# Working through a nanobody interface with a MarR family regulator

The starting design is a 115-residue nanobody modelled against helices and loops of its target, a MarR family transcriptional regulator from Alphaproteobacteria.

Target sequence: MEEIAAFGVLGNRLGLQLHYADVRVMAGLSARLAPLGVTPARATAIVYIGLHPGCDQTTLGRALGVNRASTVKAVDEMEALGAIERRPGRDRRTNALHLTAAGEALRARIEQETAVHDQEAFAALTAAERDQLSLLLAKLR

Starting nanobody: QLQLVESGGGLVQAGGSMRLSCAASRNIEFYATGWHRQAPGKQRELVAKIWITSIKYADSVKGRFTISRDNTKNTVYLQMNSLKVEDTAVYYCAAENFIEDEIYWGQGTQVTVSS

Folding the sequences together gives this model.
Amino acid sequence: MEEIAAFGVLGNRLGLQLHYADVRVMAGLSARLAPLGVTPARATAIVYIGLHPGCDQTTLGRALGVNRASTVKAVDEMEALGAIERRPGRDRRTNALHLTAAGEALRARIEQETAVHDQEAFAALTAAERDQLSLLLAKLR
Amino acid sequence: QLQLVESGGGLVQAGGSMRLSCAASRNIEFYATGWHRQAPGKQRELVAKIWITSIKYADSVKGRFTISRDNTKNTVYLQMNSLKVEDTAVYYCAAENFIEDEIYWGQGTQVTVSS
């Protein structure tokens, strides 16, 4: 509140308020995921592949909102670590991405930690306020 | 900062066995950890790596070496059987994850296989 007030009229703009909330929430998420050896971005990729076994790199890149080169790098790193494997896709010209057993174990821990983080980060809101916030944020997307 | 300490090296006769240990200063469950080796005048090469349940071996050691991990002791092991003179090297413990762009290294332990 005092920190926002230091920006005068900008402190009342919803964009700055949203930015400050995001900075705090994402810092907490990063800290909670760090013992698992992953950033939020890599955690998101692992969870996505687990939910969509058989997805290709193009689909993953679109879901993550990253360019092709960054997607290739992420897939190569996850494969080298042993988190994912490539299988022949339905079309032999494409590779289907699947989590390994180790990747599924990491996914399970990521999902557990993000659930705890979500409860902690939004603890000041009631359940109804969280639902309303979700609806309001959807209007902005 | 992650610290790694190797132990268990020494002199062994060809055909023999040896077990290396690498103790970590903190939890390594979600680190890719393992062993590299460097013979005199050669480049350091991967020997074995374990990440959660994913394991990788160099072709030259498959069937002879076994990597394992005890997370309650933050320790990675390398069981080396049917040792050959070619296995003579300094063996280094290593650990890395997605967040860090660098590999943490132990001090190395000498393994010498005599014929």
């Amino acid at each position: 509140m005092e920190e926002i007030a230091a920006f005068g009229v900008l402190g009342n703009r919803l964009g700055l308020q949203l930015h400050y909330a995001d900075v705090r929430v994402m810092a907490g998420l990063s800290a909670r995921l760090a013992p698992l050896g992953v950033t939020p971005a890599r955690a998101t990729a692992i969870v996505y592949i687990g939910l969509h076994p058989g997805c290709d790199q193009t689909t993953l890149g679109r879901a993550l909102g990253v360019n092709r080169a960054s997607t290739v790098k992420a897939v190569d790193e996850m494969e080298a670590l042993g988190a994912i494997e490539r299988r022949p896709g339905r079309d032999r010209r494409t590779n289907a991405l699947h989590l390994t057993a180790a990747g599924e174990a990491l996914r399970a821990r990521i999902e557990q930690e993000t659930a705890v983080h979500d409860q902690e980060a939004f603890a000041a809101l009631t359940a109804a306020e969280r639902d309303q916030l979700s609806l309001l944020l959807a209007k902005l997307r | 900062q992650l610290q790694l300490v190797e132990s268990g090296g020494g002199l062994v006769q060809a055909g023999g066995s040896m077990r290396l240990s690498c103790a970590a200063s903190r939890n390594i469950e979600f680190y890719a950890t393992g062993w590299h080796r460097q013979a005199p005048g050669k480049q350091r090469e991967l020997v074995a790596k374990i990440w959660i349940t994913s394991i990788k071996y160099a072709d030259s050691v498959k069937g002879r070496f076994t990597i394992s991990r005890d997370n309650t002791k933050n320790t990675v092991y390398l069981q080396m059987n049917s040792l050959k003179v070619e296995d003579t090297a300094v063996y280094y413990c290593a650990a890395e994850n997605f967040i860090e762009d660098e590999i943490y290294w132990g001090q190395g332990t000498q393994v010498t296989v005599s014929s």

All three binding loops take part. In CDR1, Glu29 forms a salt bridge with target Arg109, and Phe30 rests against target Leu36, Leu106 and Arg109. In CDR2, Trp51 covers a patch around target Leu81 and Ala102, while Thr53 and Ser54 hydrogen-bond to the target's backbone. In CDR3, Asn97, Phe98 and Ile99 gather around target Gly37.

Numbering runs sequentially along each chain, without an antibody scheme. Every structure and outcome here is computed rather than measured, with effects judged by comparing predicted interfaces. Each variant is made from the best design so far, called the working design, and compared with it.

## 1. Ser54 to Tyr

Problem: Would you keep the Ser54 to Tyr variant or drop it?

Solution: Keep it; predicted binding improves greatly. Ser54 hydrogen-bonds to the backbone of target Gly82, whereas tyrosine lies against that residue. Glycine leaves the backbone exposed, which may suit a flat ring. Elsewhere, binder Lys49 gains a hydrogen bond to the backbone of target Ala80, and binder Glu29 loses its salt bridge. This becomes the working design.

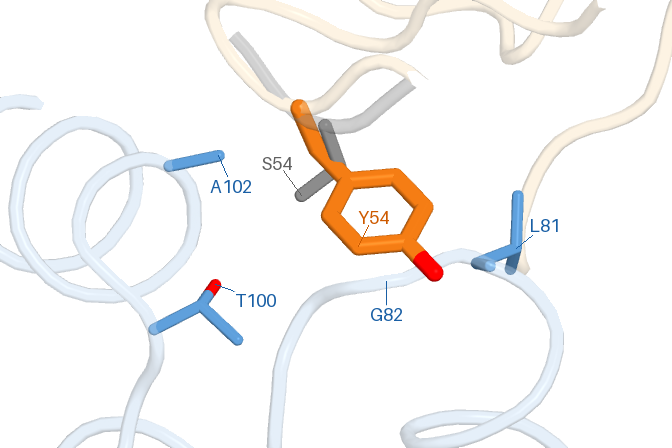
Ser54 to Tyr, with the old side chain gray, the new one orange, and target Leu81, Gly82, Thr100 and Ala102 blue. Each close-up shows one of several predicted models, with close polar atoms joined by dashes; the text counts only contacts that most of the models share.

## 2. Ile99 to Ala

Problem: What does Ile99 to Ala do to the strength of the complex?

Solution: It weakens it, in the prediction. Alanine still touches target Gly37 and Val38 and adds a backbone hydrogen bond with Gly37, but no longer reaches Ala34. Binder Thr53 also loses its bond to target Ala102. The new bond apparently cannot offset these losses, so Ile99 stays.

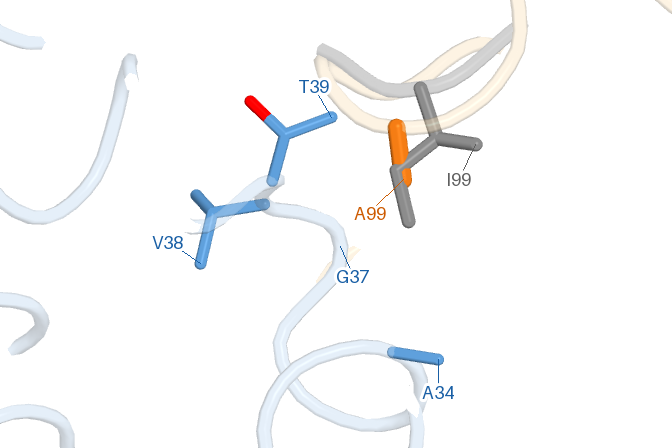
Ile99 to Ala beside target Ala34, Gly37, Val38 and Thr39.

## 3. Trp51 to Phe and Glu96 to Lys

Problem: Can you tell whether binding gets worse or better with Trp51 to Phe and Glu96 to Lys?

Solution: Better, the model predicts. The smaller ring at 51 keeps target Leu81, Gly82, Ala83 and Ala102, giving up Gly103 and Leu106. In CDR3, position 96 still touches target Leu81, and its reversed charge allows a salt bridge with target Glu77. That pairing plausibly helps, but neither edit is tested alone. Both are carried forward.

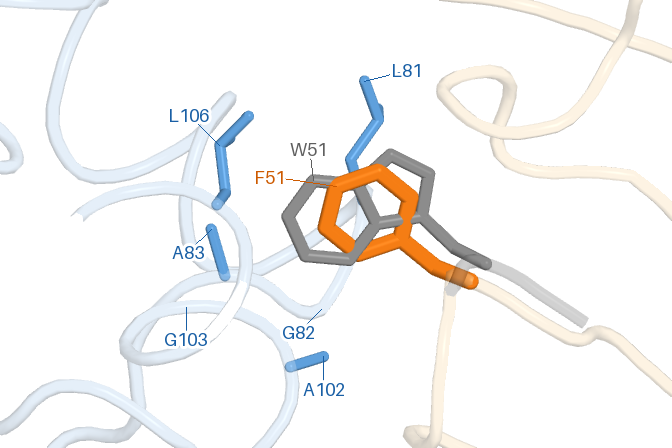
Trp51 to Phe among target Leu81, Gly82, Ala83, Ala102, Gly103 and Leu106.

## 4. Ala32 to Tyr and Asn97 to Glu

Problem: Would you keep or drop a variant with Ala32 to Tyr and Asn97 to Glu?

Solution: Drop it; predicted binding suffers badly, and the model cannot place the nanobody reliably. In the working design, Ala32 in CDR1 touches target Leu81 and Asn97 touches target Gly37. A bulky ring may crowd the first site, or a longer, charged side chain may fit the second poorly.

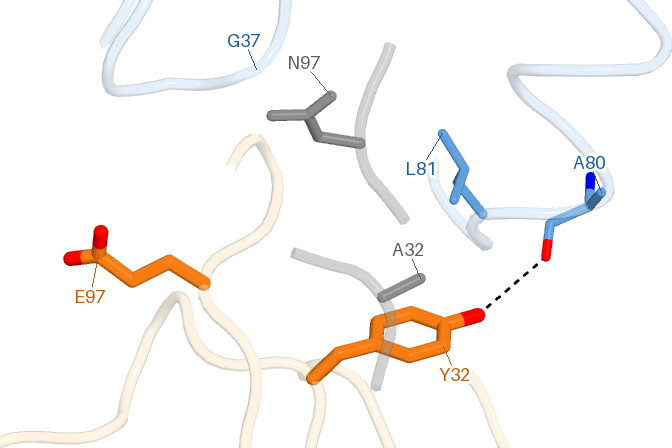
Ala32 to Tyr and Asn97 to Glu, with target Gly37, Ala80 and Leu81.

## 5. Phe51 to Val and Tyr54 to Asn

Problem: What do Phe51 to Val and Tyr54 to Asn do to the strength of the complex?

Solution: They are predicted to weaken it sharply, leaving no trustworthy arrangement to inspect. Both original rings lie against target Gly82, with Tyr54 also reaching target Thr100 in the working design. Smaller side chains probably leave too little of this surface covered. Both rings stay.

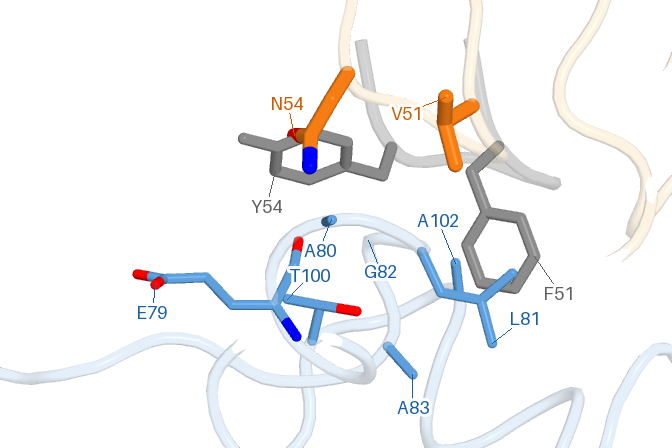
Phe51 to Val and Tyr54 to Asn near target Leu81, Gly82, Thr100 and Ala102.

## 6. Phe51 to Ile and Phe98 to Leu

Problem: Does binding get worse or better with Phe51 to Ile and Phe98 to Leu?

Solution: Much worse, by the prediction. Leu98 keeps the partners of Phe98, but Ile51 loses target Ala83 and Ala102, suggesting that a branched chain replaces this ring poorly. The binder also loses its Thr53 hydrogen bond and Lys96 salt bridge, while its Asp101 comes near the like-charged target Glu77. Despite a new contact between binder Ile52 and target Ala105, the variant is set aside.

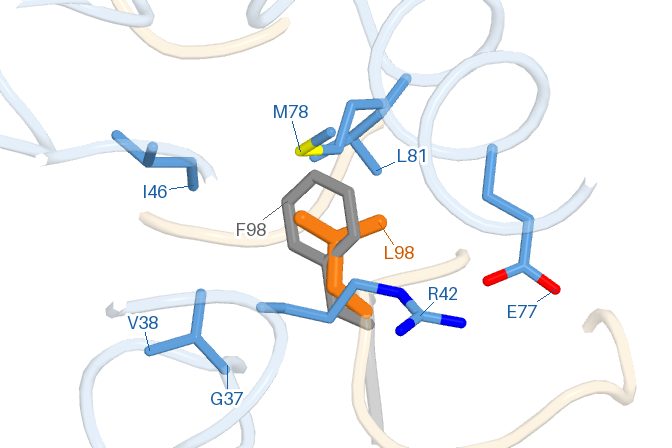
Phe98 to Leu among target Gly37, Val38, Arg42, Glu77, Met78 and Leu81.

## 7. Ile99 to Tyr

Problem: Is the Ile99 to Tyr variant one to keep or to drop?

Solution: Drop it; computed binding falls steeply. Tyrosine retains target Ala34, Gly37 and Val38, adds Thr39, and makes a backbone hydrogen bond with Gly37. These contacts do not explain the loss, though the ring may simply be too bulky here.

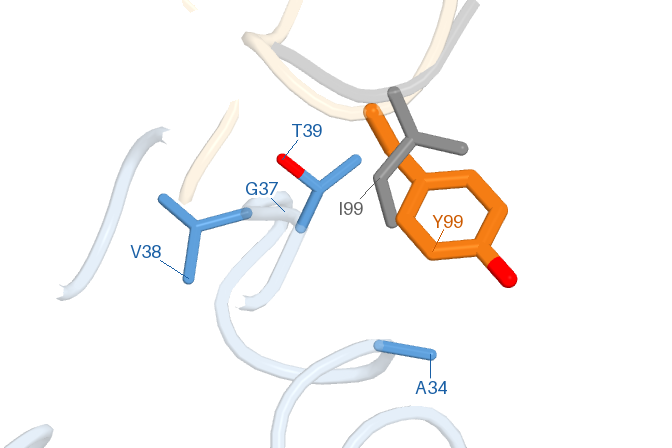
Ile99 to Tyr alongside target Ala34, Gly37, Val38 and Thr39.

## 8. Asn97 to His

Problem: How does Asn97 to His affect the strength of the complex?

Solution: It greatly weakens the modelled complex, and no dependable placement emerges. Asn97 sits against target Gly37, just where binder residue 98 makes a backbone hydrogen bond. A histidine ring might obstruct that close approach. Asn97 stays.

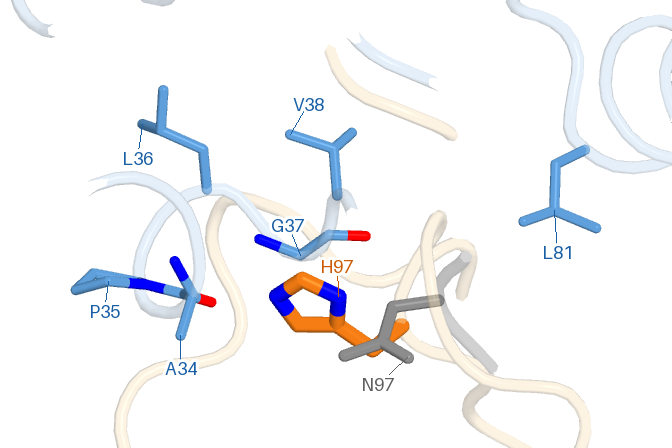
Asn97 to His, laid onto the earlier design's pose, near target Pro35, Leu36, Gly37 and Val38.

## 9. Tyr54 to Phe

Problem: Can you say whether binding gets worse or better with Tyr54 to Phe?

Solution: Most likely neither, as the predictions are about level. Phenylalanine meets target Gly82 and Thr100 just as tyrosine does, which suggests that the ring matters and the hydroxyl adds little. The working design keeps Tyr54.

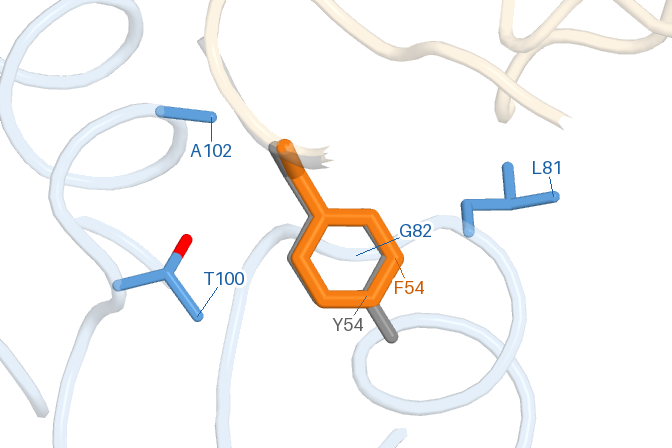
Tyr54 to Phe beside target Leu81, Gly82, Thr100 and Ala102.

## 10. Tyr54 to Arg and Ile99 to Ser

Problem: Would you keep or drop the pair Tyr54 to Arg and Ile99 to Ser?

Solution: Drop it; expected binding is far poorer, and the nanobody's position becomes uncertain. A flexible, charged chain replaces the ring on target Gly82, and a small polar group replaces the hydrocarbon against target Ala34 and Val38. Lost packing at either site could be responsible.

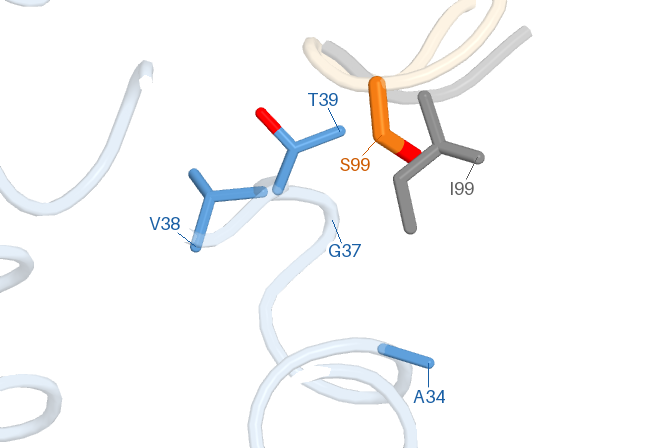
Ile99 to Ser with target Ala34, Gly37, Val38 and Thr39.

## 11. Phe98 to Leu and Ile99 to Leu

Problem: What do Phe98 to Leu and Ile99 to Leu do to the strength of the complex?

Solution: They strengthen it, in the model. Leu98 preserves the backbone bond with target Gly37 and the contacts with Val38, Arg42, Glu77, Met78 and Leu81. Leu99 keeps isoleucine's partners, adding target Thr39 and its own backbone bond with Gly37. Leucine branches farther from the backbone, which may let the loops fit more closely.

Binder Ile52 also gains target Ala105, although target Glu77 loses its bridge to binder Lys96 and has binder Asp101 nearby. These shifts occur in variant 6 too, so they seem unlikely to explain that decline alone. Both leucines enter the working design, sharing the credit.

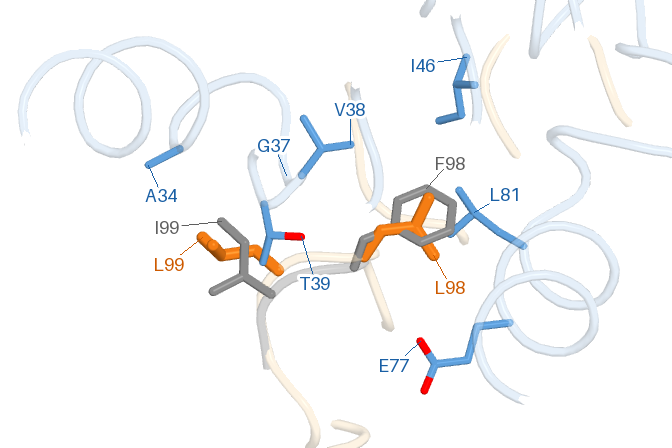
Phe98 to Leu and Ile99 to Leu among target Ala34, Gly37, Val38, Thr39, Glu77 and Leu81.

## 12. Leu99 to Asp

Problem: Would you expect worse or better binding with Leu99 to Asp?

Solution: Worse, the prediction says. Aspartate holds the backbone bond with target Gly37 and still touches Val38 and Thr39, but loses Ala34, as alanine does in variant 2. Placing a charge against this largely nonpolar patch probably costs something too. Leu99 stays.

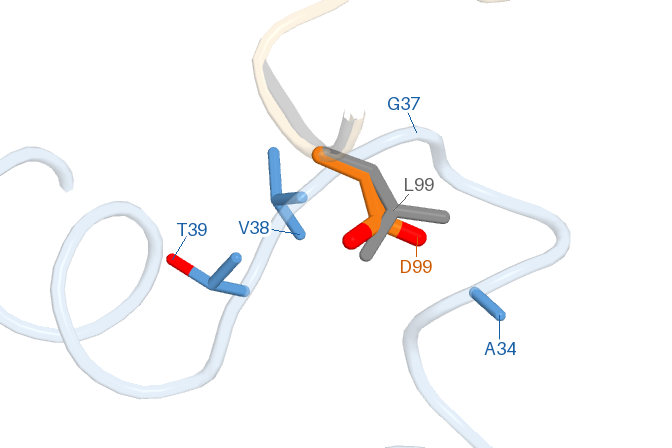
Leu99 to Asp next to target Ala34, Gly37, Val38 and Thr39.

## 13. Phe30 to Ser and Leu98 to Gly

Problem: Should the variant with Phe30 to Ser and Leu98 to Gly be kept or dropped?

Solution: Dropped; predicted binding suffers heavily, with no convincing docked structure. Serine removes the ring that meets target Leu36, Leu106 and Arg109, and glycine removes the side chain lying among target Val38, Met78 and Leu81. Either loss of hydrophobic surface might be enough.

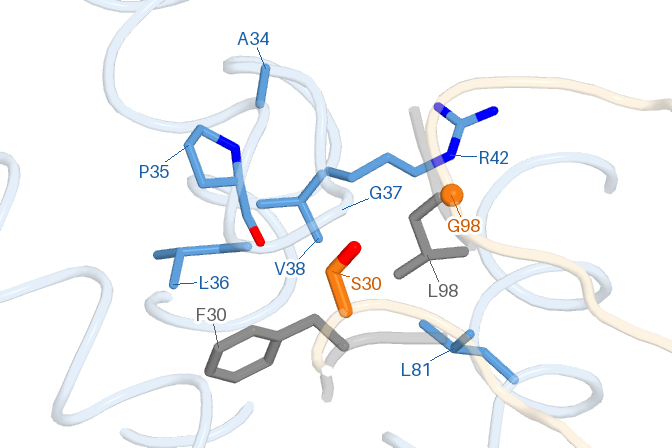
Leu98 to Gly and Phe30 to Ser, with target Leu36, Gly37, Val38, Arg42 and Leu81.

## 14. Phe51 to Leu and Leu98 to Tyr

Problem: What happens to the strength of the complex with Phe51 to Leu and Leu98 to Tyr?

Solution: Its computed strength drops sharply, and the new contacts cannot be read with confidence. Leucine may cover the target's Leu81 to Ala83 stretch less well than a flat ring. Position 98 accommodates phenylalanine, so any trouble there could come from burying tyrosine's hydroxyl. Neither edit is kept.

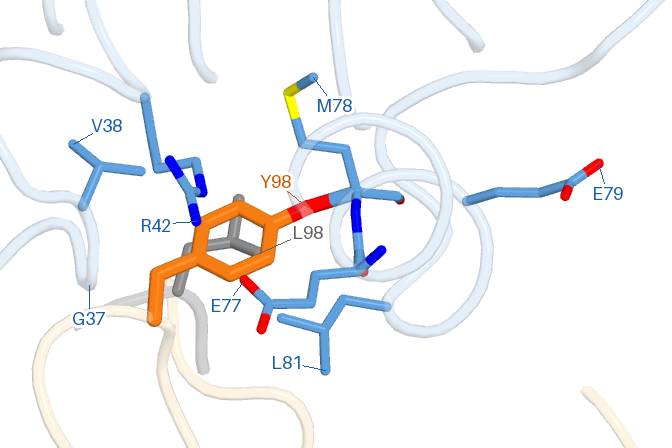
Leu98 to Tyr among target Val38, Arg42, Glu77, Met78 and Leu81.

## 15. Ala32 to Leu and Asn97 to Leu

Problem: Can you tell whether Ala32 to Leu and Asn97 to Leu make binding worse or better?

Solution: Far worse, according to the model, which finds no reliable fit. As in variant 4, the side chains facing target Leu81 and Gly37 both gain bulk. Different chemistry gives a similar result, hinting at limited room or a particular need for asparagine. Ala32 and Asn97 stay.

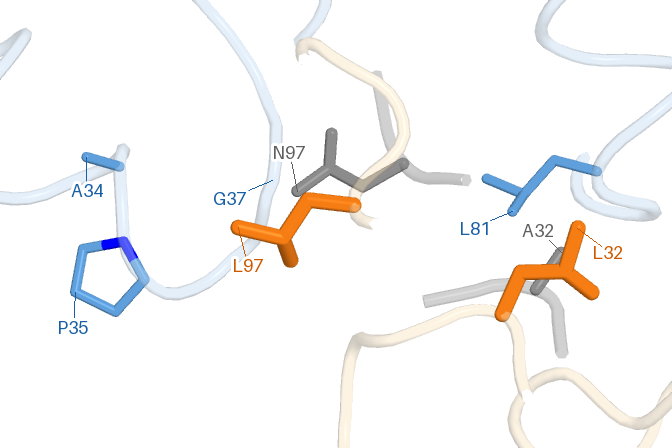
Asn97 to Leu and Ala32 to Leu near target Ala34, Pro35, Gly37 and Leu81.

## 16. Phe51 to Ser and Ile52 to Tyr

Problem: Would you keep Phe51 to Ser with Ile52 to Tyr, or drop them?

Solution: Drop them; predicted binding is much weaker, and how the chains meet is unresolved. Serine probably cannot cover the patch beneath Phe51, while tyrosine may crowd the target helix where Ile52 meets Ala102 and Ala105. The two effects cannot be separated.

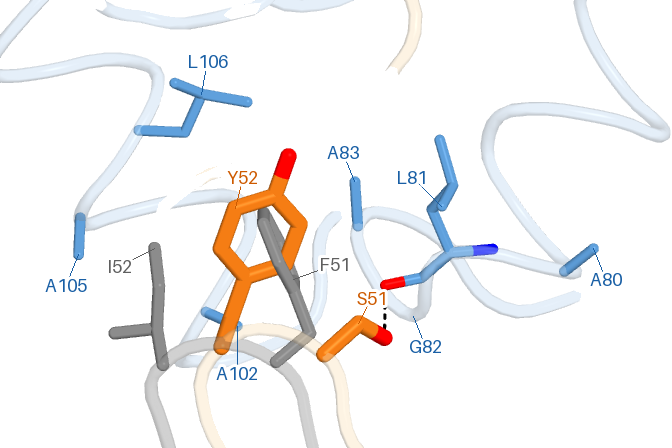
Phe51 to Ser and Ile52 to Tyr beside target Leu81, Gly82, Ala83, Ala102 and Ala105.

## 17. Phe30 to Tyr

Problem: What does Phe30 to Tyr do to the strength of the complex?

Solution: Nothing notable is predicted. The ring still rests on target Leu36 and Leu106, and its contact with target Arg109 becomes a hydrogen bond. That bond may only repay the cost of taking polar groups out of water. Phe30 stays.

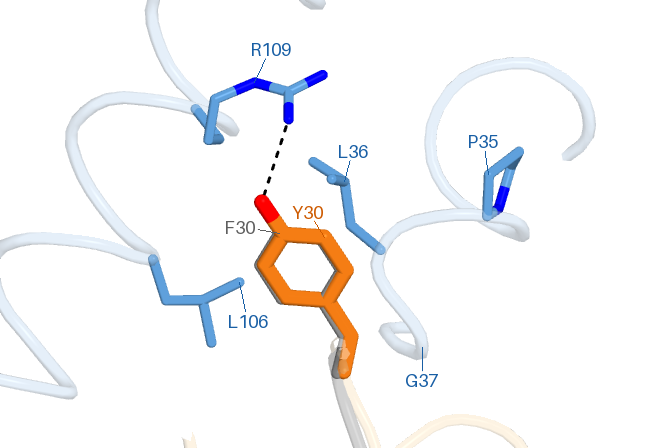
Phe30 to Tyr with target Leu36, Leu106 and Arg109.

## What this target wants from a binder

The best design overall is variant 11, predicted to bind far better than the start, with a confidently modelled interface. It carries Trp51 to Phe, Ser54 to Tyr, Glu96 to Lys, Phe98 to Leu and Ile99 to Leu.

Final nanobody: QLQLVESGGGLVQAGGSMRLSCAASRNIEFYATGWHRQAPGKQRELVAKIFITYIKYADSVKGRFTISRDNTKNTVYLQMNSLKVEDTAVYYCAAKNLLEDEIYWGQGTQVTVSS

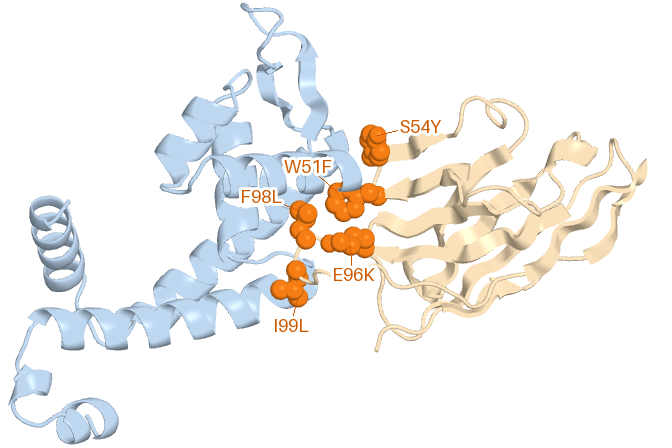
The whole final complex, with the target pale blue, the binder pale orange, and side chains that differ from the start as orange spheres.

The predictions favor aromatic rings at binder positions 51 and 54, over the target loop around Gly82, and accept phenylalanine or tyrosine at both 54 and 30, the latter facing target Leu36 and Leu106. In CDR3 they favor leucines at 98 and 99, with both backbones bonded to target Gly37 and side chain 99 reaching target Ala34. Binder Lys49 and Thr53 add hydrogen bonds to the target's backbone, whereas the salt bridges appear dispensable, since the best design retains neither.

The predictions argue against alanine, aspartate or tyrosine at 99 and histidine at 97. On the less direct evidence of paired edits, they also favor leaving Ala32 small and Asn97 unchanged, keeping a ring at 51, and preserving hydrophobic bulk at 30 and 98.